Client: The target is a bacterial DUF4186 domain-containing protein: MRTADHRSPNLDEIDRLFERLAASPFRSRFRLGPGERDYLAKKGRSTVSDHAADFVARRLAPSKPRNDGKQTPFRGHPVFIAQHATATCCRGCLAKWHGLQPGRPLEDFEQKRIVAAIMRWLESQQRPPPAEREN

The starting minibinder is: QETFKEFAERVAKNGIKKEFAELFRRLKEADESEEVSAEVADELIKKLMTKKFSKAINEMYGVEEY

In silico complex, binder last:
């Protein structure tokens, strides 16, 4: 997997992940609502990235997370929606979609990759979509 | 005798909170998401985005809001 240029594999892995997510009938249907879009714009990417890192470190990274298998909220923070859209909402999803097996703590580089996926999805949502099915 | 597709369609229209929780768990794992139509997925996501329903699910699973 890694080559002489160790920094390249992260981009390839994230690109492949997003191709799989786009093909999912369920994951591909998540969208930021106007309130969450406003929150992201007002708080800024750096602050929201810090929130995502905190959520990941506290809720996902432990070897036996307390609420594993429970729903990440669907409203209230743009990161929560992004977690459902990127399959970073629980350790089961991390195992199936990200190849991150349960039963051990997530390493720092794994946590950063998860945050990168979350932030990439949020970036894709910052353009206003055409009005099609926005009820 | 109910298939997963039939279960998902029934739950999307008339399911109780317990059935919604199970359906979302199975859909999150992605192993059955291919059997759910775009229409059913849209219905489920639309219901999730209502304030009343999302509050009820959060309380059921003990999820704190920010």
């Amino acid at each position: 997997m890694r080559t002489a240029d160790h920094r390249s594999p992260n981009l390839d892995e994230i690109d492949r992940l997003f191709e799989r997510l786009a093909a999912s009938p369920f994951r591909s249907r998540f969208r930021l609502g106007p309130g969450e879009r406003d929150y992201l714009a007002k708080k800024g990417r750096s602050t929201v990235s810090d929130h995502a890192a905190d959520f990941v470190a506290r809720r996902l990274a432990p070897s036996k997370p307390r609420n594993d298998g429970k729903q990440t909220p669907f409203r209230g923070h743009p990161v929560f929606i992004a977690q459902h859209a990127t399959a970073t909402c629980c350790r089961g999803c991390l195992a199936k979609w990200h190849g991150l097996q349960p039963g051990r703590p997530l390493e720092d580089f794994e946590q950063k990759r998860i945050v990168a996926a979350i932030m990439r999805w949020l970036e894709s949502q910052q353009r206003p979509p055409p009005a099609e099915r926005e009820n | 005798q109910e298939t997963f597709k039939e279960f998902a369609e029934r739950v999307a229209k008339n399911g109780i909170k317990k059935e919604f929780a199970e359906l979302f768990r199975r859909l999150k794992e992605a192993d059955e998401s291919e059997e759910v139509s775009a229409e059913v997925a849209d219905e489920l996501i639309k219901k999730l985005m209502t304030k009343k329903f999302s509050k009820a699910i959060n309380e059921m699973y003990g999820v704190e809001e920010y």

Consultant: All structures here are computed rather than measured, as is every verdict on whether binding rises, falls or holds.

Client: Rank K28P with D31L and A41H against the starting design, our reference. Which binds more strongly?

Consultant: The reference, by prediction. Binder K28, in helix 2, lies against target C89 and C93, while D31 and A41 contribute little. The variant cannot be placed confidently. Proline may disrupt the helix, but the replacements aren't separated.

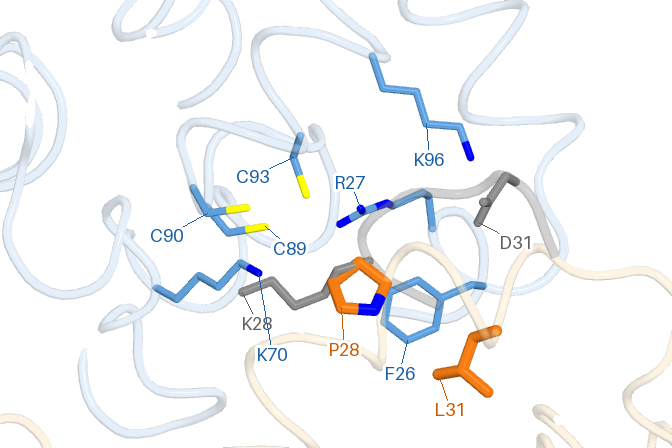
K28P and D31L near target F26, C89 and C93, with old side chains gray, new ones orange and target residues blue. Only one of the repeated predictions is pictured each time, with dashes for its possible hydrogen bonds; the text follows the consensus of the predictions, so the two can differ.

Client: Could F24H, I45L and M49L together cost the binder some grip?

Consultant: Yes, the predicted grip loosens, leaving no reliable pose. Binder F24 has no steady contact, but in helix 3, I45 rests on target F26, R29 and F30, and M49 on R75 and I81. Leucine's different shape may fit poorly there.

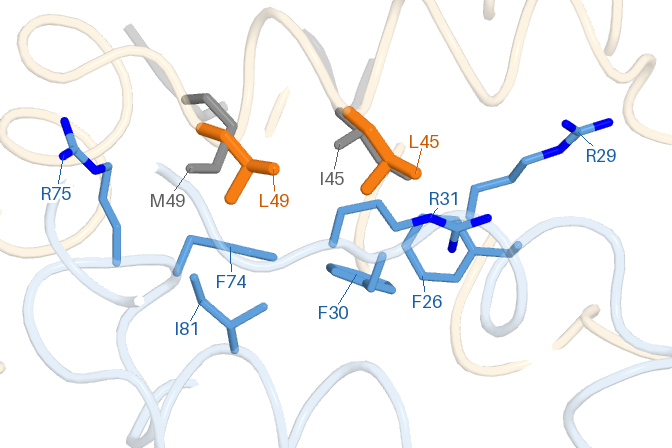
M49L and I45L near target F26, F30, R75 and I81.

Client: Does Y66F weaken the hold?

Consultant: No, the computed hold is about the same, so the reference stays. The binder's terminal ring still meets target F55 and F80 and adds R59, while binder D31 picks up target W97. The hydroxyl seems dispensable in this pose.

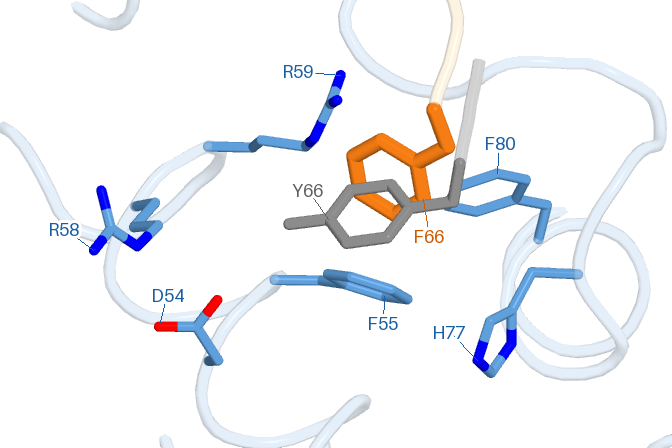
Y66F near target F55, R59 and F80.

Client: Should L48K be considered a gain-of-binding variant?

Consultant: No, it is predicted to lose binding. Binder L48, in helix 3, only grazes target F74 and R75, yet lysine leaves the pose uncertain. A charge may be unwelcome there, or leucine may support the binder's fold.

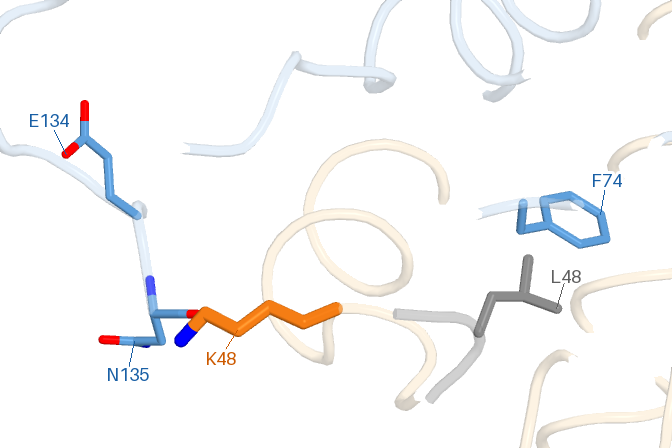
L48K, laid onto the earlier pose, near target F74.

Client: Does D42A bind more tightly than the reference?

Consultant: No, about as tightly in the model, and it isn't kept. Helix 3 gives up its salt bridge to target R29, while binder A41 and G62 gain contacts with target P25 and N67. The bridge appears expendable here.

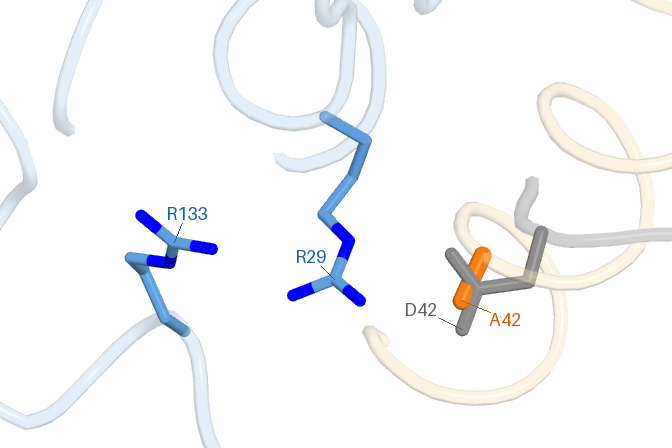
D42A near target R29.

Client: How does E29D with K51A rank?

Consultant: Level with the reference in prediction, so neither is kept. Binder E29 and K51 merely brush target K96 and R75, so shortening them presumably sacrifices little. Binder E64 gains a salt bridge to target R58.

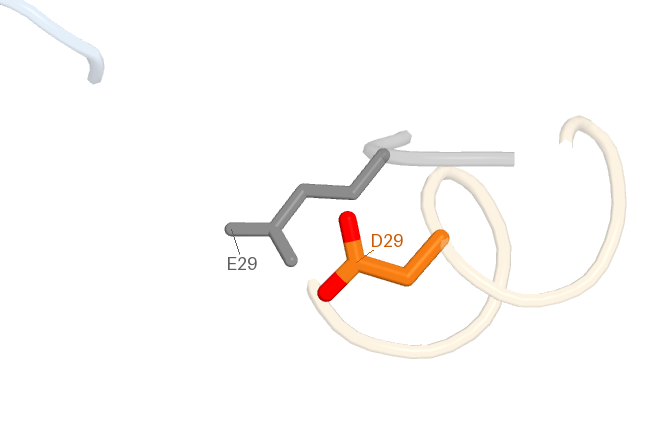
E29D, with the old binder laid onto the new pose and no target residue close enough to draw.

Client: Could I45V, L48Q and V63F loosen the grip?

Consultant: Yes, it is expected to loosen, and no dependable pose emerges. Valine trims the binder's contact point for target F26 and F30, glutamine makes position 48 polar, and phenylalanine enlarges a loop residue touching target P73. Any could be responsible.

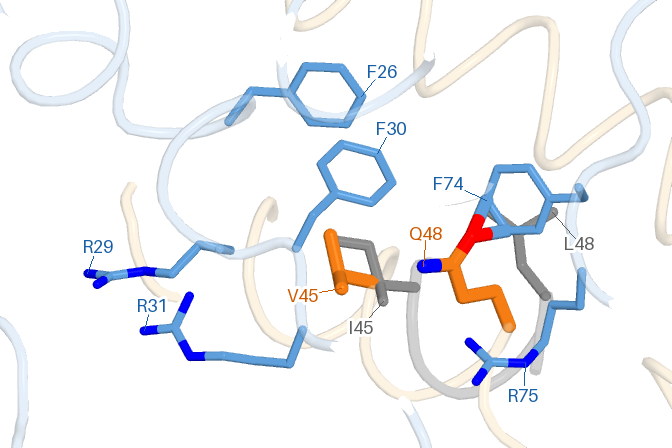
I45V and L48Q near target F26, F30 and F74.

Client: Does S33V with L48G reduce the hold?

Consultant: Yes, the predicted hold drops, with no trustworthy placement. Binder S33, in a loop, has no steady contact, while glycine removes L48's side chain and may destabilize helix 3. Every variant lacking that leucine has fared worse, though only L48K tests it alone.

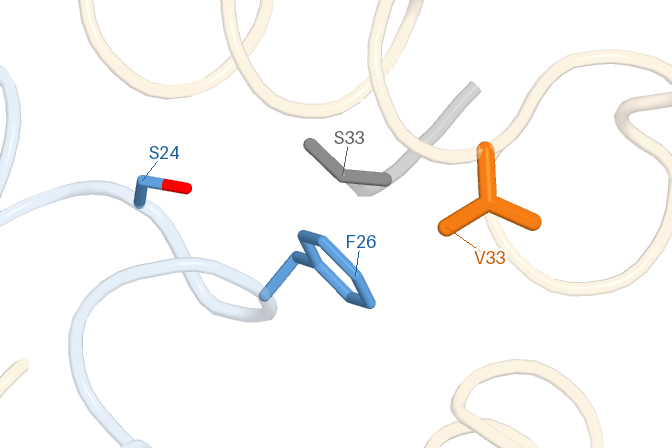
S33V near target S24 and F26.

Client: Do F24A, S33T and Y61F together gain binding?

Consultant: No, they are predicted to be neutral and aren't kept. Binder A24 now meets target F74, and T33 stays uninvolved. In helix 4, F61 loses tyrosine's contact with target K70 and skims N67, while binder V63 gains target Q71. These changes may offset each other.

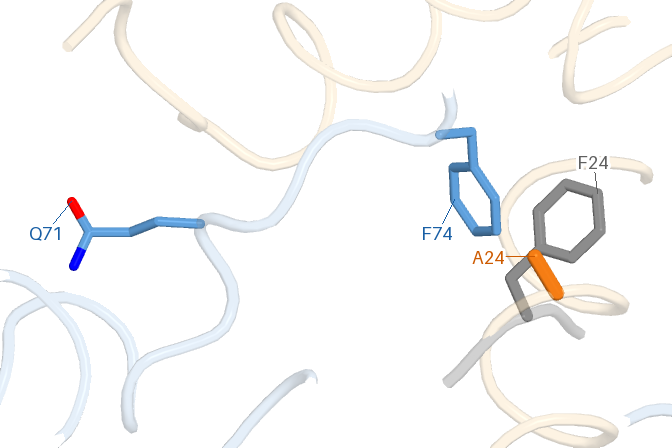
F24A near target Q71 and F74.

Client: Does the variant with A41W, Y61R and Y66W bind more tightly?

Consultant: Yes, far more tightly by prediction, and it becomes the reference. Where alanine hardly reached, binder W41 covers target P25, F26 and R29, plausibly because its broad ring suits their nonpolar surfaces. Binder R61 hydrogen-bonds to target K70's backbone, and W66 keeps F80 but loses F55.

The pose also shifts: binder N58 and V63 leave target P73, while binder D31 bonds with target S24, K96 and W97. No single replacement can take the credit.

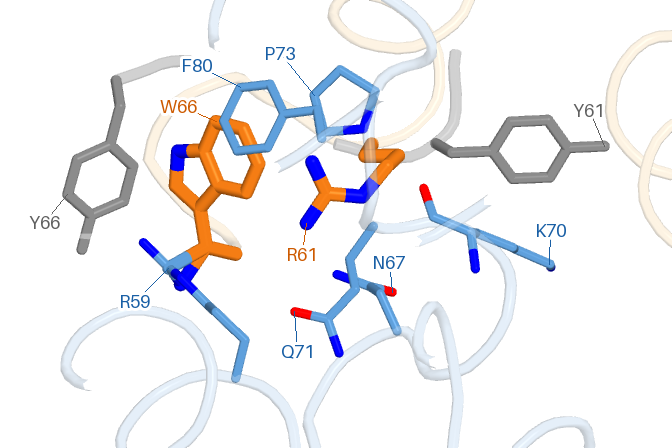
Y66W and Y61R near target K70, Q71 and F80, with the old binder laid onto the new pose.

Client: Rank R61Y with V63I against this new reference.

Consultant: The variant is predicted to be stronger, and both replacements carry forward. Binder Y61 gives up arginine's hydrogen bond but still lies along target K70. The longer I63 reaches target Q71, where valine had no steady contact, and binder K28 gains target C90 and K96. Better packing may outweigh the lost bond.

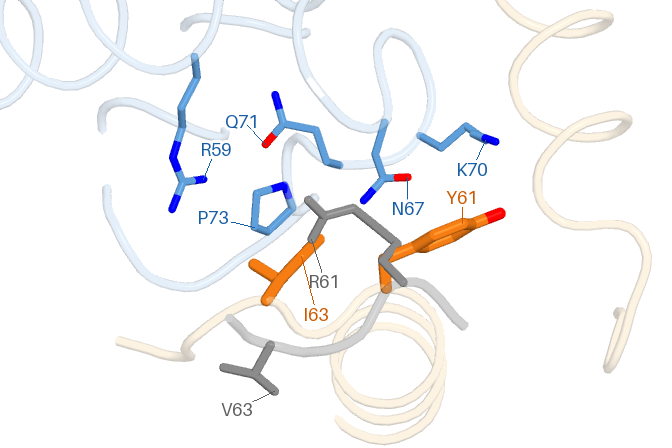
R61Y and V63I near target K70 and Q71.

Client: Could R25E cost some grip?

Consultant: Yes, the computed loss is large. Binder R25, in helix 2, has no steady target contact, and glutamate only grazes target G69 and K70. However, binder K28 loses target C89, C90 and K96. The charge reversal may unsettle that helix, but the contacts don't show how.

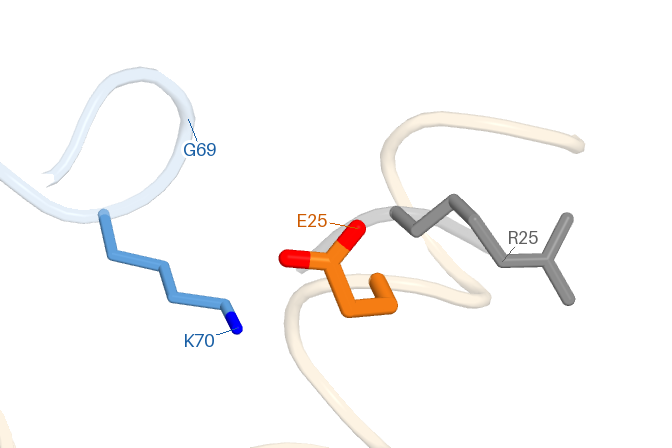
R25E near target G69 and K70.

Client: Does D31P with D42Q weaken the hold?

Consultant: Yes, the predicted hold falls sharply and the pose becomes uncertain. Binder D31 now forms salt bridges with target R27 and K96 and hydrogen bonds with S24 and W97. Proline has neither its charge nor a backbone NH. Glutamine also removes the charge facing target R29, but D42A was tolerated earlier, so I suspect D31P more.

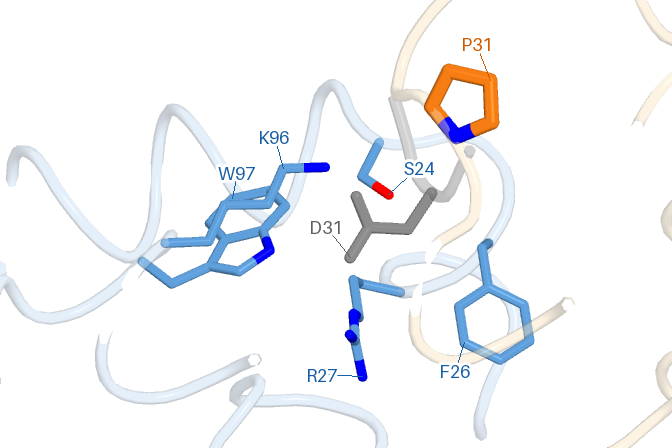
D31P, laid onto the earlier pose, near target S24, R27, K96 and W97.

Client: Is F24W with M49L and K51A a gain-of-binding variant?

Consultant: No, it loses heavily in prediction. Binder W24 keeps target F74, drops K70 and adds F26, G69, H84 and C89. Binder L49 trades methionine's contacts with target R75 and I81 for F30 and F74. A51 loses R75, although it also relieves a like-charge pairing.

Elsewhere, binder K28 loses target C89 and I63 loses Q71. The larger ring may displace useful contacts, but it isn't tested alone.

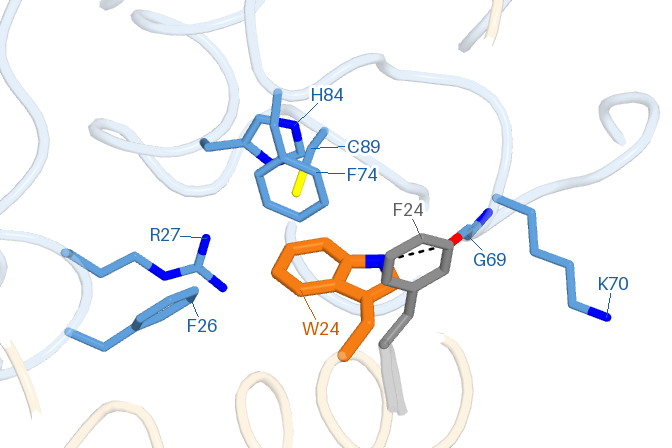
F24W near target F26, K70, F74, H84 and C89.

Client: Does W66Y bind more tightly than the reference?

Consultant: Yes, the model has it binding more tightly, and it becomes the reference. Tyrosine keeps target F55 and F80, both of which tryptophan touches by this stage, gives up H77, and hydrogen-bonds to R58. Binder E32 loses a salt bridge to target K96. The hydroxyl may help now that it has a partner, which it lacked when phenylalanine did equally well.

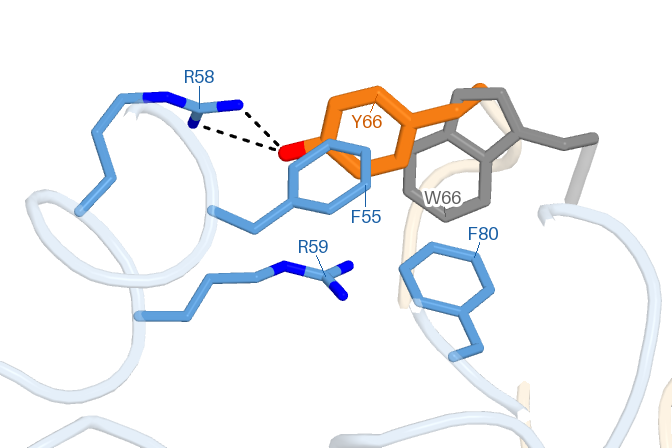
W66Y near target F55, R58 and F80, with the old binder laid onto the new pose.

Client: Which ranks higher, E32D or the reference?

Consultant: The reference is predicted to bind more strongly. This binder loop residue keeps touching target W97, but its salt bridge switches from R20 to K96, and binder K28 loses its backbone bond to K96. Aspartate is probably too short to reach R20.

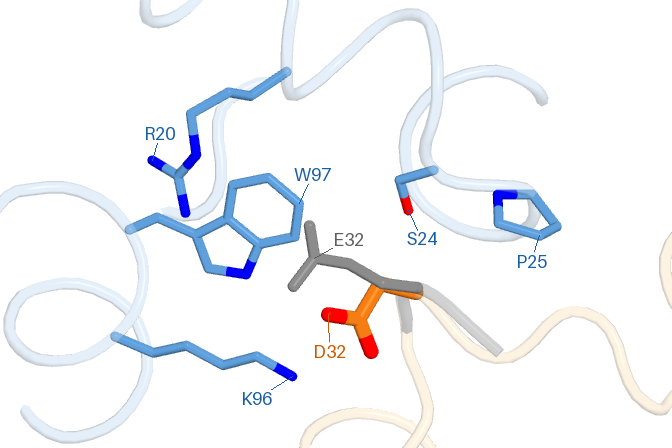
E32D near target R20, K96 and W97.

Client: Could K28H with F53I loosen the grip?

Consultant: Yes, greatly, by prediction. Histidine still touches target C90 and C93 but lacks the hydrogen bonds binder K28 makes with G69 and K96. In helix 4, I53 loses phenylalanine's contact with target F74, which binder I57 picks up. Binder E29 and D31 also lose backbone bonds. Either lysine's reach or the aromatic ring could matter.

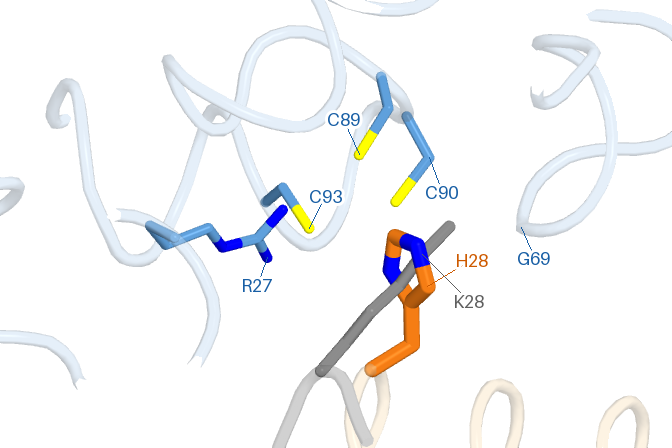
K28H near target G69, C90 and C93.

Client: Which design is best overall?

Consultant: The reference from step 15: QETFKEFAERVAKNGIKKEFAELFRRLKEADESEEVSAEVWDELIKKLMTKKFSKAINEMYGIEEY

It is predicted to bind far better than the start, with a confidently modelled interface. Positions 61 and 66 are back to tyrosine, so only A41W and V63I remain, and neither is tested alone.

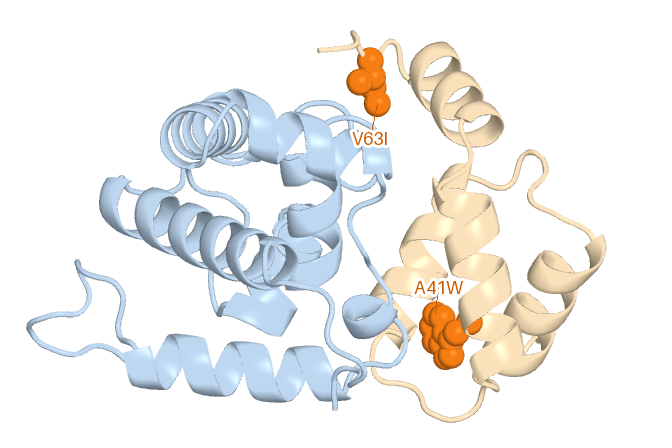
The final complex, with the target pale blue, the binder pale orange and the side chains that differ from the start as orange spheres.

Client: What does this target want from a binder?

Consultant: The predictions favor a nonpolar helix 3 face, with W41, I45, L48 and M49 covering target P25, F26, F30, F74 and I81, and binder F24 and F53 also meeting F74. They favor acidic loop residues: binder D31 for target R27, K96 and W97, and the longer E32 for R20. Binder K28 lies across target C90 and C93. Near the binder's end, Y61 and I63 meet target K70 and Q71, and tyrosine beats tryptophan at 66, beside target F55, R58 and F80.

They disfavor lysine at 48, glutamate at 25 and aspartate at 32. On evidence from combined replacements only, they also discourage proline at 28 or 31 and reshaping the side chains at 45 and 49.